The binder covers a largely helical surface of a eukaryotic glutaredoxin domain-containing protein, where the C-terminal helix, the end of another helix and nearby loops present a mix of hydrophobic and charged side chains. The binder is a nanobody, and both chains are numbered sequentially, without an antibody scheme.

Target sequence: MARATVLFSVLGTSAAFRGPALAHTRRAVVSASTTFSVEEAIKAKDVVVFSKSFCPFCAKTKSLFKSLEVDADIHELDQRDDGPDIQAELKELTGQSTVPNVFIKGQHLGGNDDTQKAHSSGKLAEMLA

Starting nanobody: DVQLVESGGGLVQPGGSLRLSCAASESLARYPIMAWYRQGPGEQRELVAVIIGNILISYADSVKGRFTISRDNAKNMVYLLMSNLRPEDTAVYYCNRNRRGPWGQGTQVTVSS

Co-folded model of the target and the binder:
């Protein structure tokens, strides 16, 4: 007797809504464990810079942190497939769509101009402290 | 985790001087950002001074011109030279790698006539 199998389409929620017993029995578990998280990244290191490898202002920002001998966690968005998604998420979080996009101890600092100004005024050192 | 031991505190009169020392259990070359903090009675711990490598130093406004932070990576030491001390400088002083625990016991500084 033919069994009426209703594909339960798992929509928009946990992987349990990812269709039925379906060939991929594990739904989007992978996305949670393998997906880059901007919010986790900005909290994990003292200095986090979202960058593009060809950008002159990004180069200036990276050079500043190198001169201070502070390790900067650099994310080159032009060298990642998810780069545009990350940049869109950064705009949602901060209002800034441009690179470099700099975070200090989880706080949004801004771009190269903001970073250079914070350095010259002593604010960068205070934020790092 | 690096262990940090503060010392050099004590009772001094207003206008006096003290040098605080912070001894680290491992090489401070690995920790370019080091700072002194203080906590007065009933207050939150606040930044006093920060040193990044031997390159960048910043002070809280309340201590500028009176306090000097320095480091000696060869001896694994961070120092805070305090001059022209005031009663409001009374606090427990701590050194730390930019709030990245663990915190030491601190060293008490009491400025009183």
């Amino acid at each position: 007797m033919a069994r009426a199998t209703v594909l339960f389409s798992v929509l928009g929620t946990s992987a349990a809504f990812r269709g039925p017993a379906l060939a991929h029995t594990r739904r989007a578990v992978v996305s949670a464990s393998t997906t880059f998280s901007v919010e986790e990244a900005i909290k994990a290191k003292d200095v986090v810079v979202f960058s593009k490898s060809f950008c002159p202002f990004c180069a200036k920002t990276k050079s500043l942190f190198k001169s201070l001998e502070v390790d900067a966690d650099i994310h080159e968005l032009d060298q990642r497939d998810d780069g545009p998604d990350i940049q869109a998420e950064l705009k949602e979080l901060t209002g800034q769509s441009t690179v470099p996009n700099v975070f200090i101890k989880g706080q949004h600092l801004g771009g190269n101009d903001d970073t250079q100004k914070a350095h010259s005024s002593g604010k960068l050192a205070e934020m790092l402290a | 985790d690096v262990q940090l031991v503060e010392s050099g505190g004590g009772l001094v009169q207003p206008g006096g001087s003290l040098r605080l020392s912070c001894a680290a259990s491992e090489s401070l070359a690995r920790y370019p950002i080091m700072a002194w903090y203080r906590q007065g009675p009933g207050e939150q711990r606040e930044l006093v001074a920060v040193i990044i490598g031997n390159i960048l130093i910043s002070y809280a406004d309340s201590v500028k011109g009176r306090f000097t932070i320095s480091r000696d990576n060869a001896k694994n030491m961070v120092y805070l030279l305090m001059s022209n001390l005031r009663p409001e400088d009374t606090a427990v002083y701590y050194c730390n790698r930019n709030r990245r625990g663990p915190w030491g016991q601190g060293t008490q500084v009491t400025v009183s006539s």

All structures and outcomes here are a structural model's predictions, plausible but untested by experiment. Each step mutates the current lead, the best design so far, and is compared with it.

What happens with R100->Q in the binder's CDR3?

Result: Predicted binding is greatly reduced. Arginine forms a salt bridge with target D46, whereas the glutamine variant cannot be placed reliably. A neutral amide probably cannot replace that charge pairing, and R100 stays.

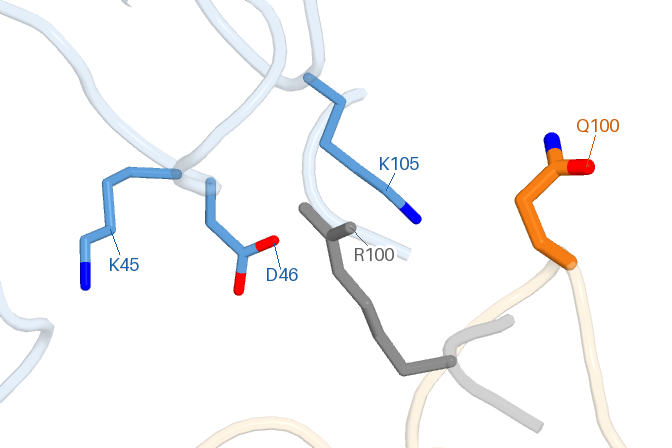
R100->Q overlaid on the earlier pose near target K45, D46 and K105, with the old side chain gray, the new one orange and target residues blue. These views use one predicted model apiece and draw its polar contacts as dashes; the description keeps to bonds found in a majority of the models.

How does L56->I, which moves a side-chain branch in CDR2, fare?

Result: It is predicted to bind worse. Leucine rests against target L68, H119 and A125, but isoleucine misses A125. Binder S58 gains a hydrogen bond to target E126, while binder I52 and I55 lose target L128 and E69, respectively. Branching nearer the backbone seems to fit less well, so L56 remains.

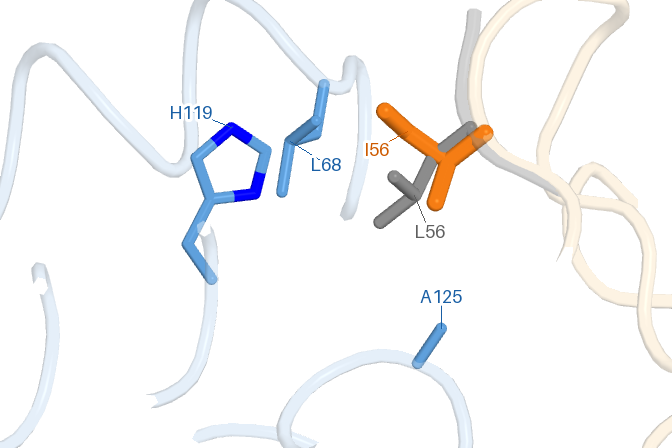
L56->I beside target L68, H119 and A125.

What does an aromatic ring do in CDR3, with R100->Y?

Result: Computed binding goes down sharply. The salt bridge to target D46 disappears, and tyrosine finds no lasting partner. Binder N98 also loses its hydrogen bonds to target D46, K105 and L128, suggesting that arginine helps position the surrounding loop.

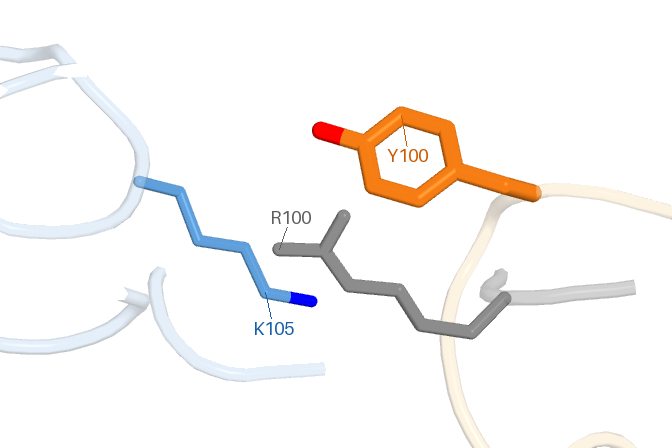
R100->Y near target K105, with the old binder overlaid on the new pose.

What comes of pairing I55->L in CDR2 with R99->T in CDR3?

Result: The pair is far inferior by the score. In the lead, I55 lies against target L68 and E69, and R99 grazes target K105 and A129. The variant has no dependable placement, so altered shape and lost charge cannot be separated as causes.

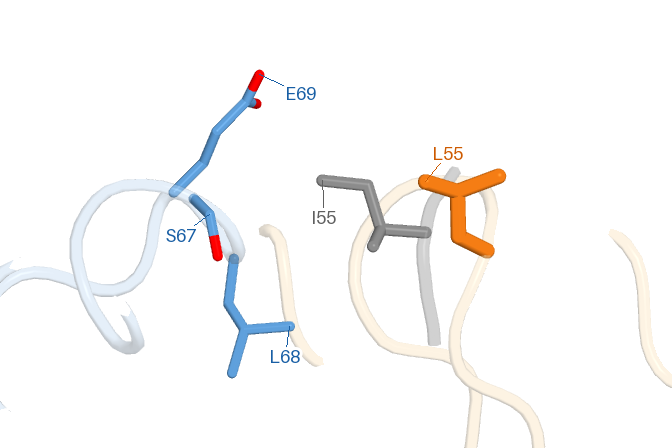
I55->L beside target S67, L68 and E69.

How about N98->S and R99->K, neighbors in CDR3?

Result: Predicted binding is reduced. Serine keeps the backbone-mediated hydrogen bonds with target K105 and L128 and adds a bond to K105, but loses asparagine's bond to target D46 and its contact with A129. The new lysine now meets A129. Serine may be too short to reach D46, though either mutation could be responsible.

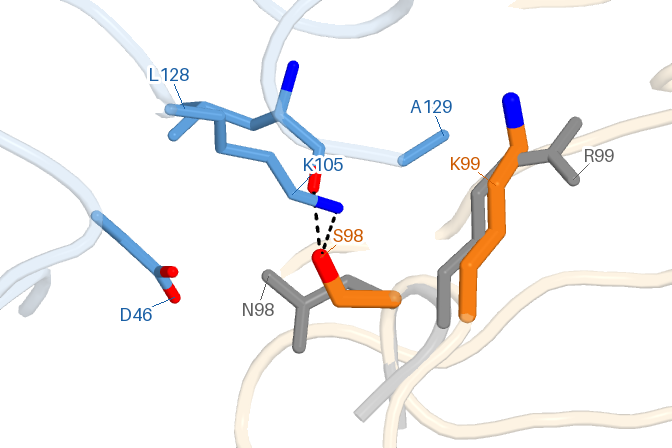
N98->S and R99->K with target D46, K105, L128 and A129.

What if S58->D in CDR2 accompanies N98->R and R99->K in CDR3?

Result: This is expected to be a much weaker binder, and its position on the target is uncertain. A bulky cation replaces the hydrogen-bonding N98, and an acid appears where S58 skims target G122, A125 and E126. This step alone cannot apportion the loss.

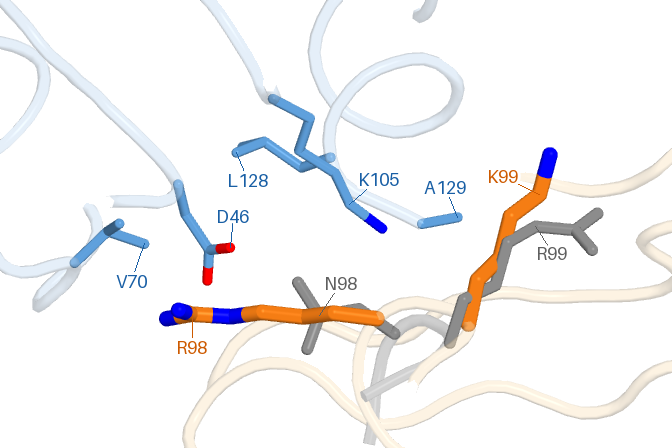
N98->R and R99->K overlaid on the earlier pose near target D46, V70, K105, L128 and A129.

And S58->D by itself?

Result: Computed binding falls steeply, with no convincing arrangement of the complex. Serine only brushes the target helix, but aspartate would bring negative charge near target E126. Repulsion is a plausible cause, and this mutation could suffice to explain the previous step.

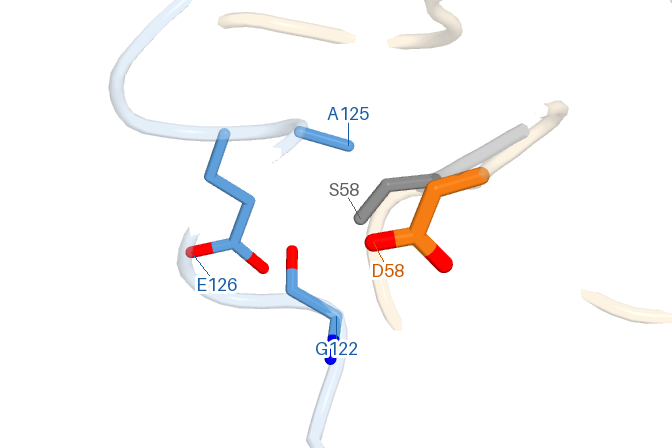
S58->D beside target G122, A125 and E126.

What follows from Y59->N in CDR2 plus N98->I in CDR3?

Result: The variant is predicted to bind far worse, and the model cannot settle on its placement. Isoleucine lacks the amide with which N98 bonds to target D46. Binder Y59 has no persistent contact with the target, but could matter by supporting the nanobody's fold.

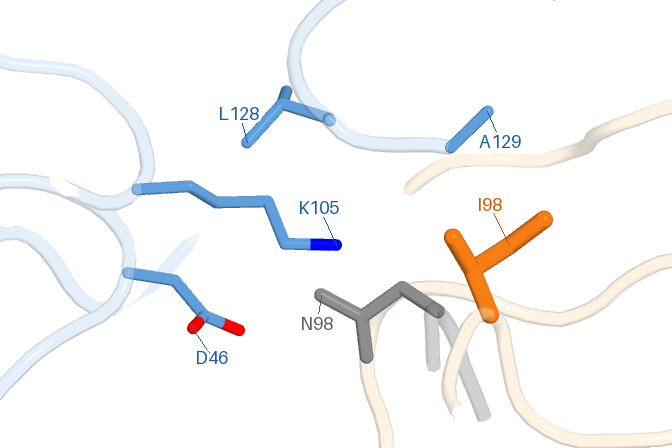
N98->I among target D46, K105, L128 and A129.

What does removing a CDR2 hydroxyl with S58->A do?

Result: Predicted binding is essentially unchanged. Like serine, alanine makes only glancing contact with target G122, A125 and E126. The hydroxyl appears dispensable here, with a small neutral side chain sufficient. The lead keeps serine.

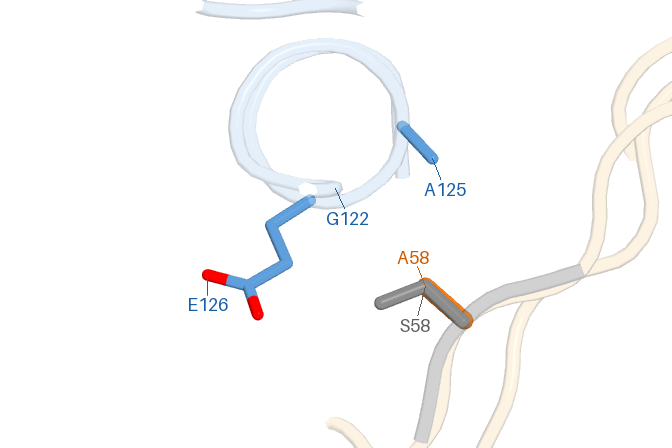
S58->A beside target G122, A125 and E126.

How does CDR3 respond to R99->I?

Result: The design is far inferior by the score and lacks a trustworthy pose. Arginine's faint contacts with target K105 and A129 do not explain so large a loss. A branched hydrophobic residue may change the loop's shape or charge balance.

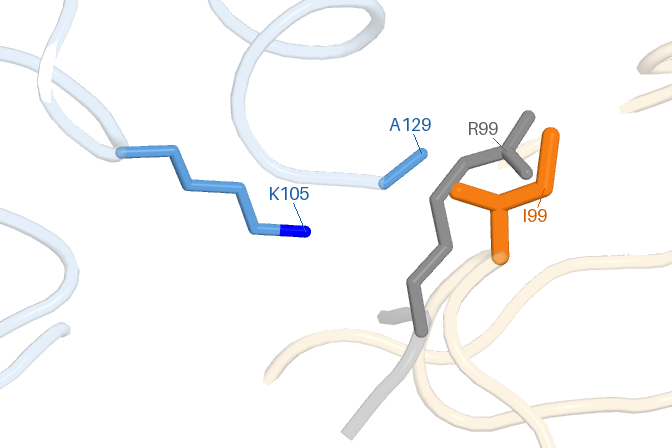
R99->I near target K105 and A129.

What about P32->E, V50->L and N98->T, one mutation in each CDR?

Result: Predicted binding drops greatly, and the new contacts are uncertain. Glutamate adds negative charge where proline grazes target E69, leucine adds bulk against target A125 and A129, and threonine shortens the reach toward target D46. Any of these might contribute.

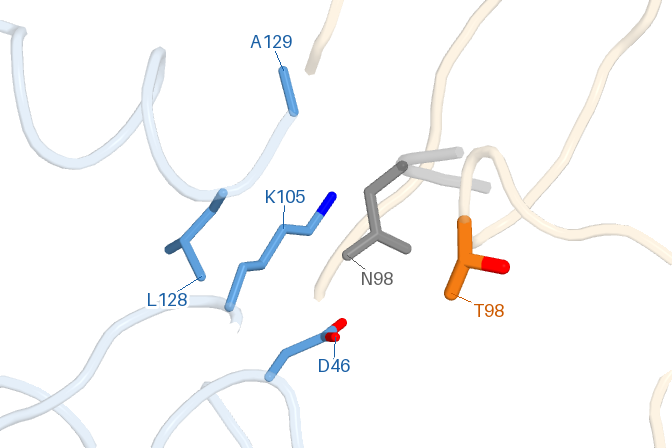
N98->T among target D46, K105, L128 and A129.

What is the effect of V50->M alone in CDR2?

Result: A much weaker binder is expected. Valine nestles against target A125 and A129, while the methionine variant finds no clear position. Those small alanines probably let the helix approach closely, leaving little room for a long side chain.

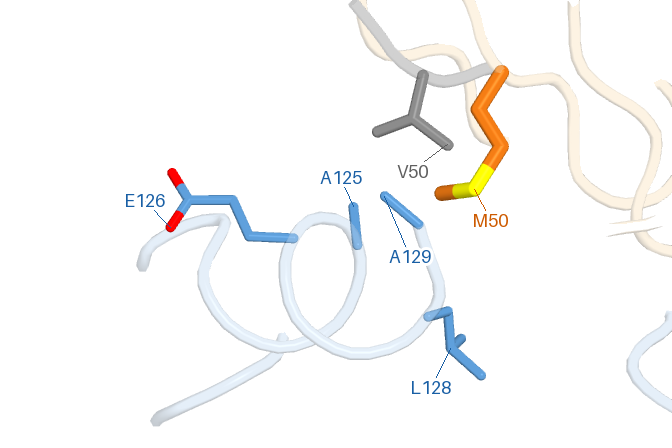
V50->M facing target A125, E126, L128 and A129.

How do I33->K in CDR1 and S58->N in CDR2 fare together?

Result: They are predicted to bind far worse, with no reliable complex. Binder I33 sits against target V70 and L128, where burying lysine's charge would likely be costly. Asparagine is also larger than the serine beside the helix, and its share is unknown.

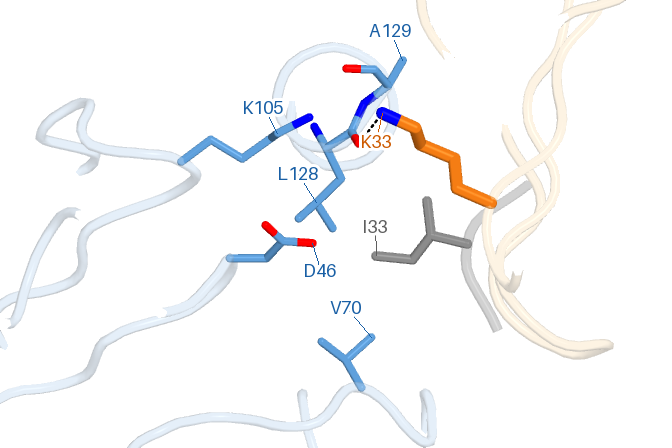
I33->K near target D46, V70, K105, L128 and A129.

What happens when I33->V trims that side chain by one carbon?

Result: Computed binding goes down a long way. Valine retains target L128 but no longer reaches V70. Binder I55 also loses target E69, and binder N98 its bond to the L128 backbone, so a small gap seems to unsettle the wider interface. The starting design remains the current lead.

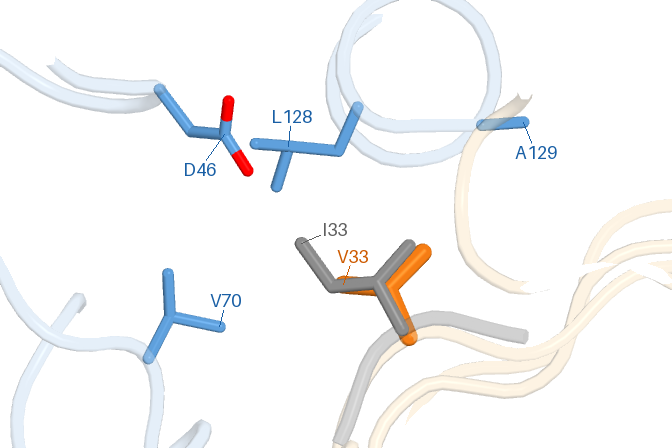
I33->V near target D46, V70, L128 and A129.

What does L56->Y do in CDR2?

Result: Predicted binding is improved. Tyrosine keeps leucine's contacts with target L68, H119 and A125, extends to G122 and L124, and hydrogen-bonds to the backbone of H119 and A125. Binder R99 settles against target A129, although binder I55 loses target E69. A broad ring with a polar tip apparently suits this stretch of helix, and this variant becomes the current lead.

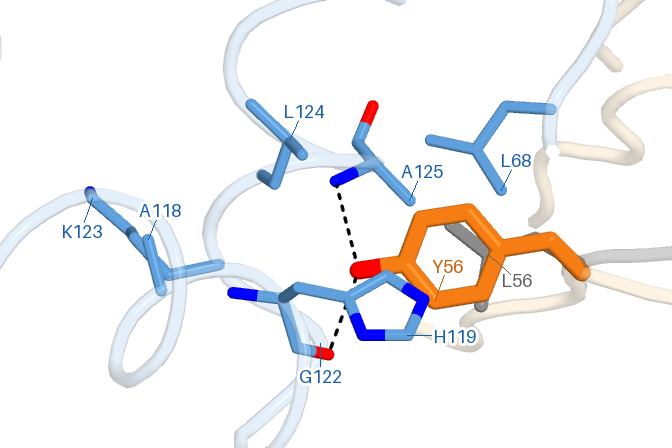
L56->Y among target L68, H119, G122, L124 and A125.

With Y56 in place, what comes of I33->V in CDR1 plus G53->S in CDR2?

Result: The pair is superior by the score. Valine again holds target L128 and loses V70, while serine hydrogen-bonds to the target L68 backbone, where glycine had no stable contact. Binder I55 gains packing against target L68 and E69. Meanwhile, binder I52 loses target L128, and Y56 loses target L124 and its bond to A125. Since I33->V alone fares badly in the starting design, serine is the likelier source of the gain, though Y56 may also make valine more tolerable. Both mutations are carried forward.

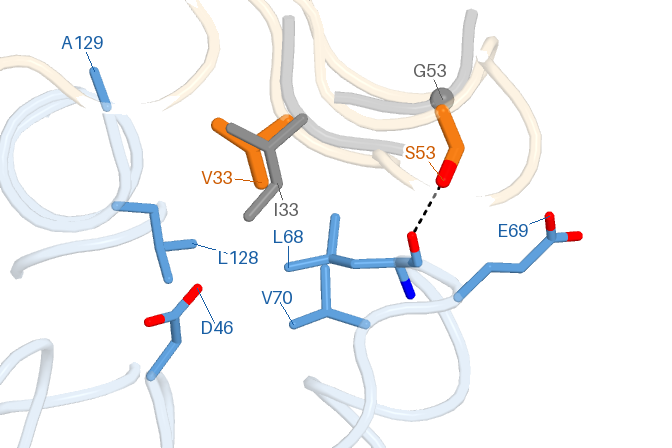
I33->V and G53->S with target D46, L68, E69, V70, L128 and A129.

What about A29->S in CDR1, I52->V in CDR2 and N98->G in CDR3?

Result: This is expected to be a stronger binder. Position 29 has no consistent target contact before or after. Isoleucine presses against target L68 and A125, whereas valine only brushes them, along with V70 and L128. Binder N98 by now merely grazes target K105, and glycine bonds to it through the backbone. Binder Y56 gains packing against target G122 and L124 and a bond to the A118 backbone. Smaller side chains may let the interface settle, but no mutation is isolated. All three are kept.

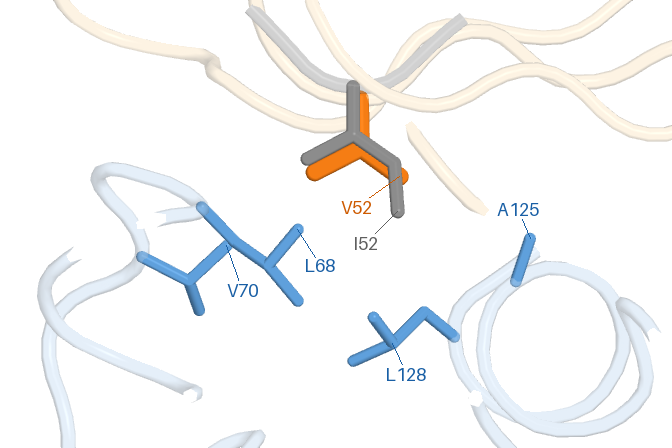
I52->V beside target L68, V70, A125 and L128.

The best design overall carries A29->S, I33->V, I52->V, G53->S, L56->Y and N98->G. It is predicted to bind far better than the start, with a confidently modelled interface.

Final sequence: DVQLVESGGGLVQPGGSLRLSCAASESLSRYPVMAWYRQGPGEQRELVAVIVSNIYISYADSVKGRFTISRDNAKNMVYLLMSNLRPEDTAVYYCNRGRRGPWGQGTQVTVSS

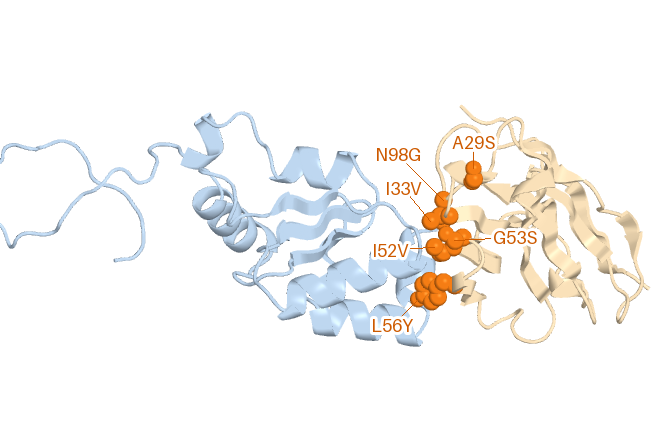
The final complex, with the target pale blue, the binder pale orange and side chains that differ from the start as orange spheres.

What, then, does this target want? The predictions favor a compact hydrophobic face against its C-terminal end: binder V33 on target L128, framework L47 on target E126 and A129, and binder V50 on target A125 and A129. In CDR2, they favor tyrosine at 56 for broad packing and backbone hydrogen bonds, with serine at 53 bonding to target L68 and isoleucine at 55 covering L68 and E69. In CDR3, they favor arginine at 100 opposite target D46 and keeping arginine at 99. Position 98 can reach target K105 through its backbone, though glycine is tried only alongside other mutations.

The predictions argue against giving up the positive charge at binder position 100, isoleucine at 56 or 99, a long side chain at 50, and an acid at 58, which seems best kept small and neutral. Position 33 appears to need a hydrophobic side chain, with valine favored only in the company of S53 and Y56.